A surface that mixes exposed carboxylates with hydrophobic side chains and open backbone poses a chemical problem: a binder must replace the water around the polar groups while fitting the nonpolar ones between them. The site considered here, formed by loops and short helical stretches of a bacterial Mur ligase-like protein, is such a surface. The binder is an antibody Fv, numbered sequentially along each chain. Every structure and binding outcome below comes from prediction, and none has been measured.

The target sequence is: MIRRKLKEIEKMAKGFNLAEEYEEIYIEGISTDSRSIKKGQLFITLIGENFNGHNFLEKAIENGAIATLWAKSEPIPPLDFPIIARCRILQLA

The starting design is: VH: QVQLVQSGAEVRKPGASVKVSCKASGDTFTDYIISWVRQAPGQGLEWMGSIRVDYGTAAYAQKFQGRVTITADESTSTAYMELSSLRSEDTAIYYCARRTIKRASFDSWGKGTLVTVSS VL: DIQMTQSPSTLSASIGDRVTITCRASEGIQTVLAWYQQKPGKAPKLLIYKASTLQSGAPSRFSGSGSGTDFTLTISSLQPDDFATYYCQQLLYRPLTFGGGTKLEIK

Predicted complex (target, then binder):
């Protein structure tokens, strides 16, 4: 189980625009599957040929995601939720 | 240094709609998020929803989903909140508040708009 | 939804007193808590964010502490300007929720 501060994750992901109030928040692991998200996890959005993880954020939040990585190229960033923006998409292998 | 100027007080009958405006002015910022918070007489504060002014996209508290519409006009730096199917319990002061992308807390507030719903 | 419970709802104190107001979250919110001051007929004003960081321009007699579920706002030496209602707000989980308020009155 990964336990890391969001500020450290921002640095590791080469992200930006994390709000100051969220810098010291810990996540309790990561997941790429919005259906299996556990409370306190970071939801990582992946994009594949017929799959865009960004479309599942509301489900991930409903299941207890505490934060997400969000590609800058996506047009509708979430509001009032911890996000780390990034320039590069993360592709499904 | 941003100032949030809200429209004036409104009186409505039950079943009507009301639209409140919130204009940002002064030495301003390019990335505004405007949030709407209401306060019924003698009561606490209740978050209703938020909008990112440049995108025009809004998020709502589930309690208000379907009755509230939050919009923005980037060219005038103005956000709007429209509440429909008004009831007497919607009588409240409606505040707009601002935050930036880099801050989640509400660091600037409008003076509020009193909306009174009475038969 | 996360419930924010403030206590006391009303507090009477004298100028110069040390005052402590508490806020409890129904679930852990780590340090993502703000405190606001509101005077009658006025909009709320941000005092403290990140549980313990003083907002620029707020008086240094205000301080905040806590993490997880239990938080406090402290006024080290109460001044006439401090008689107001104080609200906490959690900002970690939607919907963003406020406490019910603590009205601080002159004794």
């Amino acid at each position: 189980m990964i336990r890391r501060k969001l500020k450290e994750i921002e640095k590791m992901a080469k992200g930006f625009n994390l709000a100051e109030e969220y810098e010291e928040i810990y996540i309790e692991g990561i997941s790429t599957d919005s259906r299996s998200i556990k409370k306190g996890q970071l939801f990582i959005t992946l994009i594949g040929e017929n799959f865009n993880g960004h479309n599942f954020l509301e489900k991930a939040i409903e299941n207890g995601a505490i934060a997400t990585l969000w590609a800058k190229s996506e047009p509708i960033p979430p509001l009032d939720f911890p996000i780390i923006a990034r320039c590069r998409i993360l592709q499904l292998a | 240094q941003v100032q949030l100027v809200q429209s004036g007080a409104e009186v409505r009958k039950p079943g009507a709609s009301v639209k409140v405006s919130c204009k940002a002015s002064g030495d301003t910022f390019t990335d505004y998020i405007i949030s709407w918070v209401r306060q019924a007489p003698g009561q606490g504060l209740e978050w209703m929803g938020s909008i990112r002014v440049d995108y025009g996209t809004a998020a709502y508290a589930q309690k208000f989903q379907g009755r509230v519409t939050i919009t923005a006009d980037e060219s005038t730096s103005t956000a709007y909140m429209e509440l429909s199917s008004l009831r007497s319990e919607d009588t409240a002061i409606y505040y707009c508040a601002r935050r930036t992308i880099k801050r989640a807390s509400f660091d600037s507030w409008g003076k509020g708009t009193l909306v009174t719903v009475s038969s | 939804d996360i419930q924010m419970t403030q206590s006391p709802s009303t507090l009477s104190a004298s100028i110069g007193d040390r005052v402590t107001i508490t806020c409890r979250a129904s679930e852990g919110i780590q340090t993502v808590l703000a405190w606001y001051q509101q005077k009658p007929g006025k909009a709320p004003k941000l005092l403290i964010y990140k549980a313990s960081t003083l907002q620029s321009g707020a008086p240094s007699r205000f301080s905040g502490s806590g993490s997880g579920t239990d938080f406090t706002l402290t006024i080290s030496s109460l001044q006439p300007d401090d008689f107001a209602t104080y609200y906490c707000q959690q900002l970690l989980y939607r919907p963003l929720t406020f406490g019910g308020g603590t009205k601080l009155e002159i004794k």

At the outset, the heavy-chain CDR-H3 loop follows the target from Asn17 to Tyr22, while CDR-H1 and CDR-H2 meet the target loop from Pro75 to Asp80. Light-chain contacts include target Ile25, Tyr26, Lys39 and Glu58. Each variant is built on the best design so far and compared with it.

With heavy-chain Ile33→Lys + Tyr55→Gln + Ser105→Arg, the binder is expected to bind more tightly. In CDR-H3, heavy-chain Ser105 hydrogen-bonds to target Glu21, whereas the longer, cationic arginine forms salt bridges with both Glu20 and Glu21. Heavy-chain Lys33 keeps the contact with target Leu79, and heavy-chain Gln55 gives up the tyrosine's contacts with target Pro75 and Pro77, only grazing Ile76. Charge pairing is a plausible source of the gain, although heavy-chain Arg103 loses its own bridge to Glu21 and no substitution is tested alone. All three are carried forward.

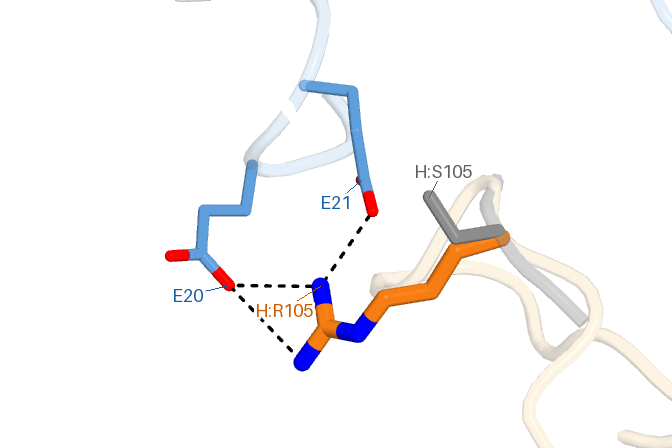
Heavy-chain Ser105→Arg beside target Glu20 and Glu21, with the old side chain gray, the new one orange and target residues blue. The close-ups each come from a single predicted structure, whose polar contacts are dashed; the text counts only contacts that most of the models share.

Calculations indicate that heavy-chain Ala104→Asp + light-chain Val32→Tyr strongly disfavors complex formation. No reliable arrangement of the complex emerges, so explanation rests on the earlier structure. There, heavy-chain Ala104 lies against target Glu21 and Tyr22, and light-chain Val32, in CDR-L1, against Tyr22 and Ile25. Both replacements may be too bulky, and aspartate would bring negative charge to an acidic patch.

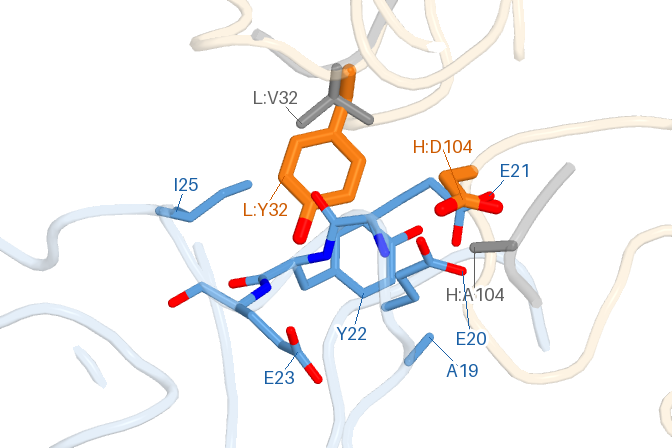
Heavy-chain Ala104→Asp + light-chain Val32→Tyr, laid onto the earlier pose, with target Ala19 through Glu23 and Ile25.

In summary, heavy-chain Lys33→Glu + light-chain Thr31→Ser is a predicted improvement. The glutamate, in CDR-H1, retains the contact with target Leu79, adds Pro78 and hydrogen-bonds to the Leu79 backbone, despite the like charge of target Asp80 nearby. Heavy-chain Arg52 and Gln55 also gain hydrogen bonds, to the backbone of target Pro77 and Ile76 respectively. Light-chain position 31 has no persistent target contact with either residue, so a better fit along this loop is the likelier explanation. Both substitutions are kept.

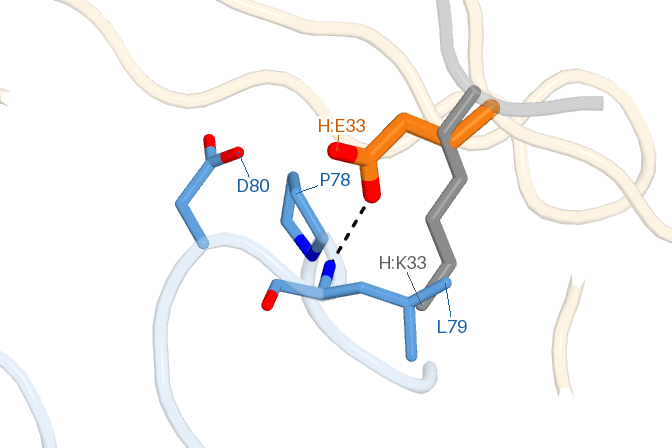
Heavy-chain Lys33→Glu beside target Pro78, Leu79 and Asp80.

For heavy-chain Gln55→Phe + Arg103→Tyr, predicted affinity worsens. The phenyl ring rests on target Pro75 and Ile76 but cannot supply the glutamine's hydrogen bond to the Ile76 backbone, and the bond from heavy-chain Arg52 to target Pro77 also disappears. Heavy-chain Tyr103 meets target Glu20, where the arginine only brushes Glu21. The added aromatic contact apparently fails to repay the lost polar bonds.

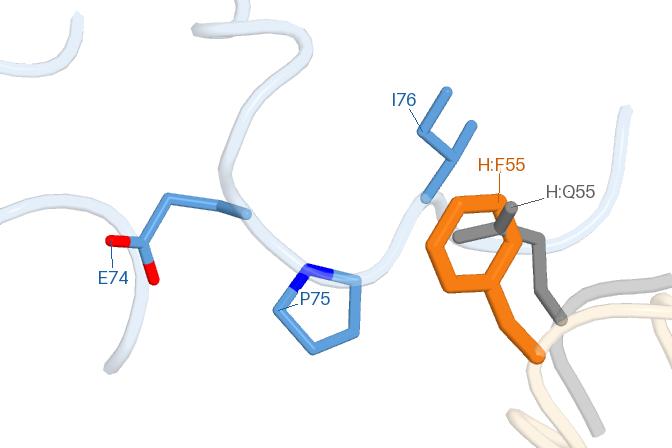
Heavy-chain Gln55→Phe beside target Glu74, Pro75 and Ile76.

The modelled interaction of the heavy-chain Ala104→Glu + light-chain Tyr49→Gln variant is much weaker than that of the best design so far. Neither new residue stays in contact with the target. The alanine's backbone hydrogen bond to target Glu21 and its contact with Tyr22 are lost, as is the contact between the framework tyrosine and Glu21. A glutamate is probably both too long and wrongly charged for this position.

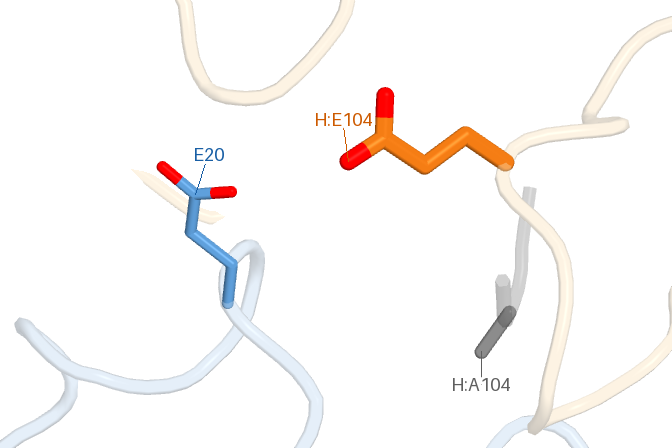
Heavy-chain Ala104→Glu near target Glu20, with the old binder laid onto the new pose.

Carrying heavy-chain Ile101→Val + light-chain Tyr49→Lys, the binder is essentially unchanged in predicted binding. Valine, one carbon shorter, still reaches target Asn17. The lysine makes only glancing contact with target Glu21, and neighboring light-chain Lys50 loses its salt bridge to Glu20. These contacts seem to have some latitude, but neither substitution is adopted.

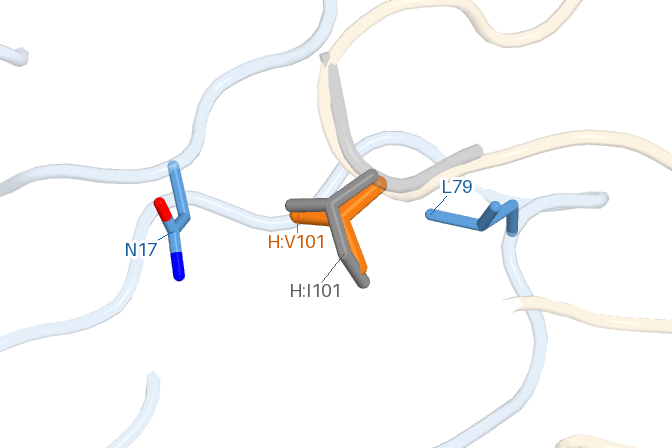
Heavy-chain Ile101→Val with target Asn17 and Leu79.

With heavy-chain Ala104→Gln + light-chain Gln30→Glu, the binder is expected to bind far less tightly. Heavy-chain Gln104 keeps the backbone hydrogen bond to target Glu21 and spreads over Ala19, Glu21 and Tyr22, yet heavy-chain contacts with target Pro77, Pro78 and Asp80 are lost. Light-chain Glu30 still touches target Ile25 but loses Tyr26, including a backbone hydrogen bond; a carboxylate cannot donate one as an amide can. Either crowding or this lost bond could be responsible.

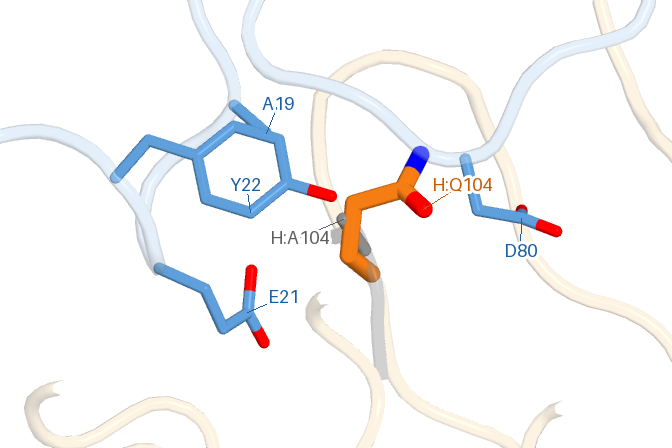
Heavy-chain Ala104→Gln with target Ala19, Glu21, Tyr22 and Asp80.

By calculation, heavy-chain Ala58→Val + Lys102→Leu greatly disfavors association. The complex cannot be modelled with confidence. In the best design so far, the alanine only skims target Pro78, while the lysine lies along Asn17, hydrogen-bonds to the Leu18 backbone and pairs backbone to backbone with Glu20. Leucine has no side-chain donor, which may matter here, although the bulkier valine could also contribute.

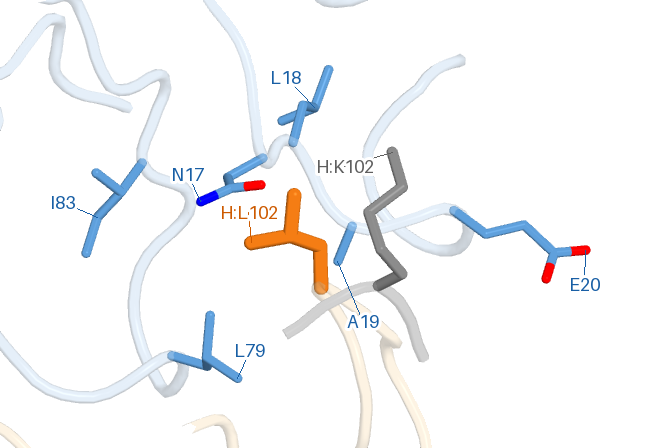
Heavy-chain Lys102→Leu, laid onto the earlier pose, with target Asn17 through Glu20, Leu79 and Ile83.

Heavy-chain Arg99→Ser + Arg103→Met + light-chain Tyr49→Phe amounts to a large predicted setback. No dependable binding geometry is found. Heavy-chain Arg99 ordinarily links two segments of the target, hydrogen-bonding to Tyr22 while touching Leu79 and forming a salt bridge with Asp80. Serine has neither that reach nor that charge. Its introduction is the leading suspect, since the other replaced residues contact only target Glu21.

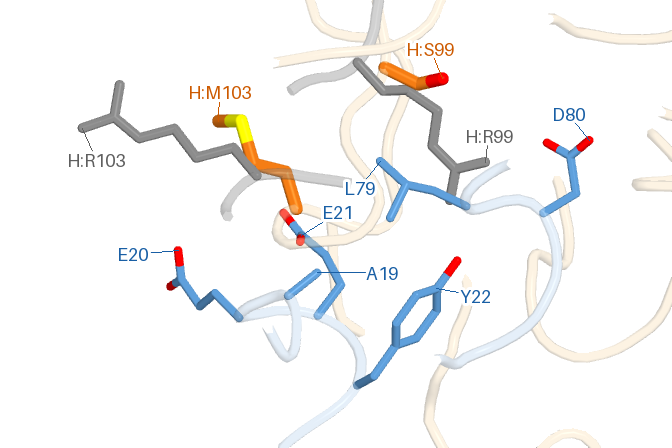
Heavy-chain Arg99→Ser + Arg103→Met, laid onto the earlier pose, with target Ala19 through Tyr22, Leu79 and Asp80.

Under heavy-chain Ala104→Val + light-chain Tyr49→Met, computed affinity falls sharply. Methionine preserves the contact with target Glu21, and valine keeps the alanine's interactions while adding target Ala19. Elsewhere, heavy-chain Arg99 loses its hydrogen bond to target Tyr22, heavy-chain Arg52 its bond to Pro77, and heavy-chain Ile101 its contact with Asn17. Even a small, uncharged branch at heavy-chain position 104 may disturb the surrounding fit.

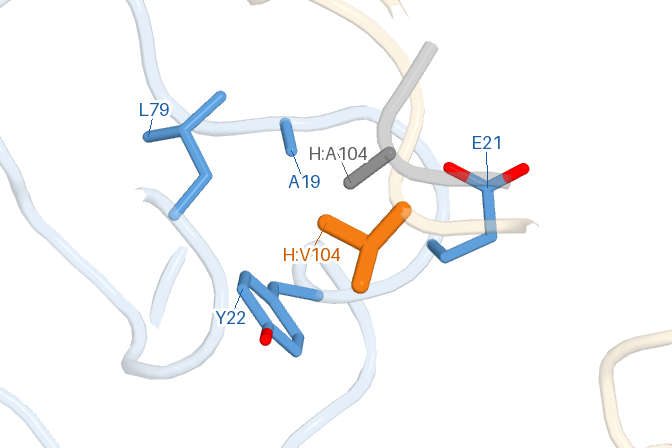
Heavy-chain Ala104→Val with target Ala19, Glu21, Tyr22 and Leu79.

The light-chain Tyr49→Arg + Leu91→Tyr + Arg94→Leu variant loses much of its predicted binding strength. Light-chain Arg49 gains a salt bridge to target Glu21, and light-chain Tyr91 meets target Tyr22 more fully than leucine does. At CDR-L3 position 94, however, leucine offers contact with target Ile61, Leu79 and Phe81 at the price of the salt bridge to Glu58. That bridge may be worth more than the new contacts, though heavy-chain interactions with the target's Pro77 to Asp80 stretch also suffer.

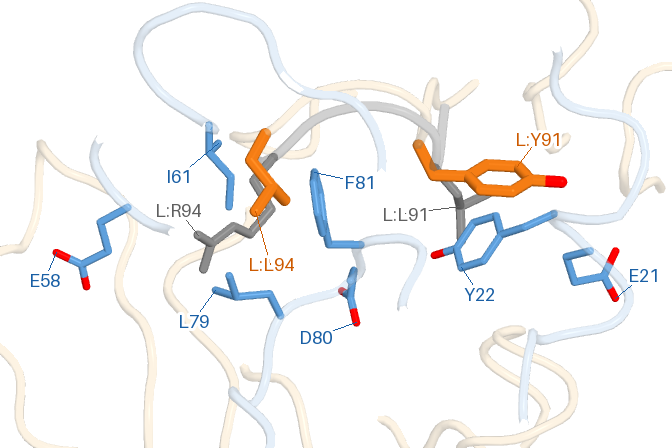
Light-chain Leu91→Tyr + Arg94→Leu with target Glu21, Tyr22, Glu58, Ile61 and Leu79 through Phe81.

Bearing heavy-chain Ile101→Arg + Arg105→Tyr, the binder is severely impaired in predicted binding. Heavy-chain Arg101 still touches target Asn17, but the tyrosine forfeits the salt bridges to Glu20 and Glu21 and scarcely reaches the latter. The binder shifts on the target, and heavy-chain Glu33 loses its hydrogen bond to Leu79. Although heavy-chain Arg103 picks up a bridge to Glu21, the result is consistent with an anchoring role for heavy-chain Arg105.

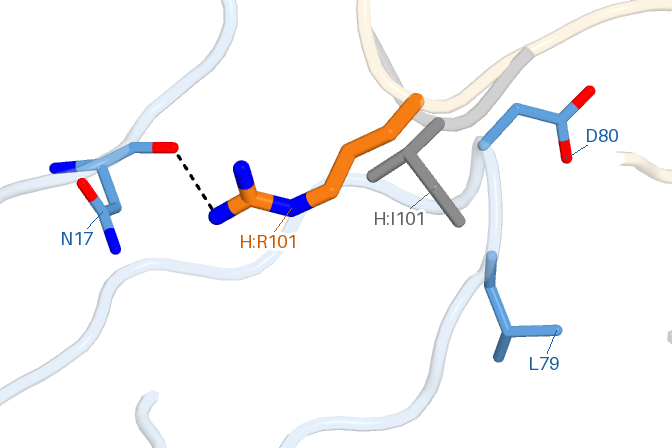
Heavy-chain Ile101→Arg with target Asn17, Leu79 and Asp80, the old binder laid onto the new pose.

With heavy-chain Lys102→Arg + light-chain Glu27→Arg + Tyr49→Gly, much weaker binding is expected. Heavy-chain Arg102 retains the backbone pairing with target Glu20 but loses Asn17 and Leu18, suggesting that positive charge alone does not replace lysine. The charge reversal at light-chain position 27 removes a salt bridge to target Lys39, and the glycine leaves target Glu21 untouched. The cost cannot be divided among these losses.

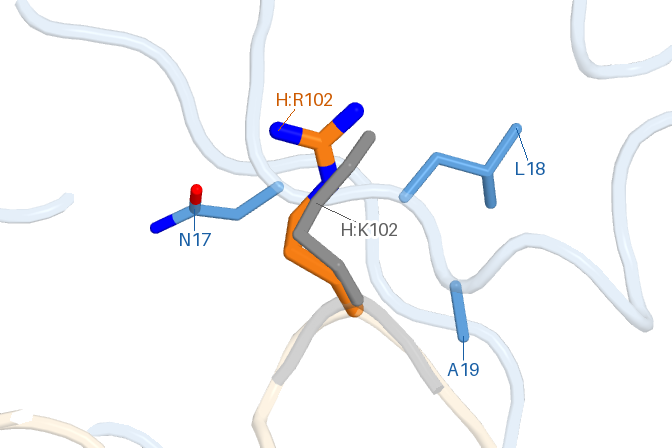
Heavy-chain Lys102→Arg beside target Asn17, Leu18 and Ala19.

Calculations show heavy-chain Gln55→Tyr + Ala104→Val + light-chain Gln30→His to be strongly unfavorable for complex formation. The tyrosine touches target Pro75 and Ile76 but moves its backbone-directed hydrogen bond from Ile76 to Lys72. The histidine keeps target Ile25 and loses Tyr26. Valine again holds target Glu21 and Tyr22, and again heavy-chain Arg99 and Arg52 lose their hydrogen bonds to Tyr22 and Pro77, strengthening the suspicion that heavy-chain position 104 has little spare room.

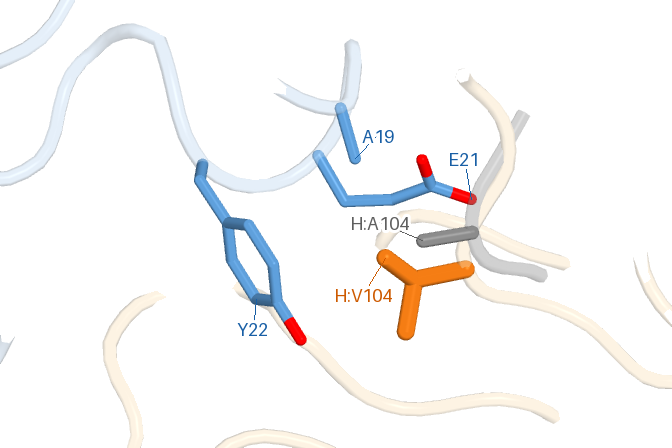
Heavy-chain Ala104→Val beside target Ala19, Glu21 and Tyr22.

Heavy-chain Ser35→Ala + Arg52→Lys proves a predicted setback. The serine's slight contact with target Asp80 vanishes. Lysine touches target Ile76 and Leu79, whereas arginine runs along Ile76, Pro77 and Pro78 and hydrogen-bonds to the Pro77 backbone. Heavy-chain Thr57 also loses contact with target Pro75 and Ile76. The broad guanidinium group probably suits this loop better than a compact ammonium group.

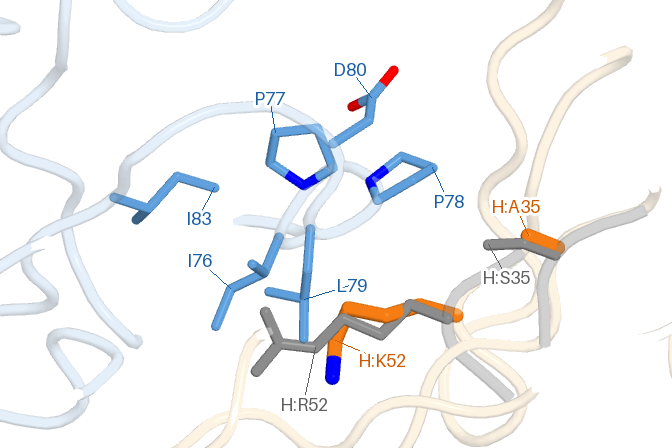
Heavy-chain Ser35→Ala + Arg52→Lys with target Ile76 through Asp80 and Ile83.

The best design overall is the third variant, which differs from the start by heavy-chain Ile33→Glu + Tyr55→Gln + Ser105→Arg + light-chain Thr31→Ser. It is predicted to bind better than the starting design, with a confidently modelled interface.

Its sequence is: VH: QVQLVQSGAEVRKPGASVKVSCKASGDTFTDYEISWVRQAPGQGLEWMGSIRVDQGTAAYAQKFQGRVTITADESTSTAYMELSSLRSEDTAIYYCARRTIKRARFDSWGKGTLVTVSS VL: DIQMTQSPSTLSASIGDRVTITCRASEGIQSVLAWYQQKPGKAPKLLIYKASTLQSGAPSRFSGSGSGTDFTLTISSLQPDDFATYYCQQLLYRPLTFGGGTKLEIK

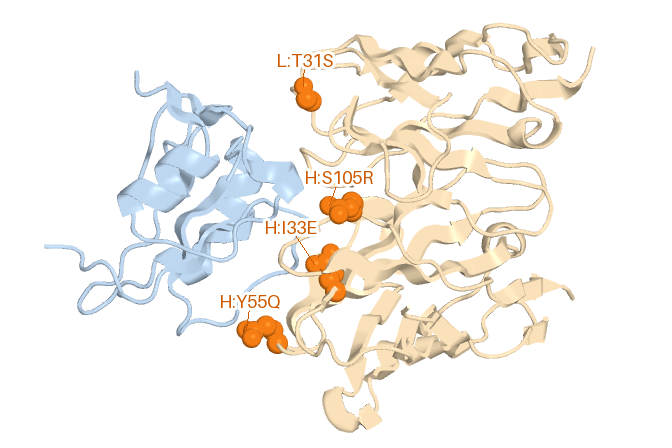
The final complex, with the target pale blue, the binder pale orange and side chains that differ from the start shown as orange spheres.

For this target, the predictions favor well-placed complementary charges: heavy-chain Arg105 against target Glu20 and Glu21, heavy-chain Arg99 against Asp80, light-chain Arg94 against Glu58 and light-chain Glu27 against Lys39. They also favor polar side chains that hydrogen-bond to exposed backbone. Heavy-chain Glu33, Arg52 and Gln55 serve the target loop from Ile76 to Leu79, heavy-chain Lys102 serves target Leu18, and light-chain Gln30 serves target Tyr26.

Heavy-chain position 104 appears to need a residue as small as alanine, since every variant that enlarges it is predicted to bind far worse, whereas heavy-chain position 101 accepts either isoleucine or valine. The predictions argue against trading salt bridges or backbone hydrogen bonds for nonpolar contact, and against treating lysine and arginine as interchangeable. Because the substitutions are all tested in combination, each of these preferences remains an inference.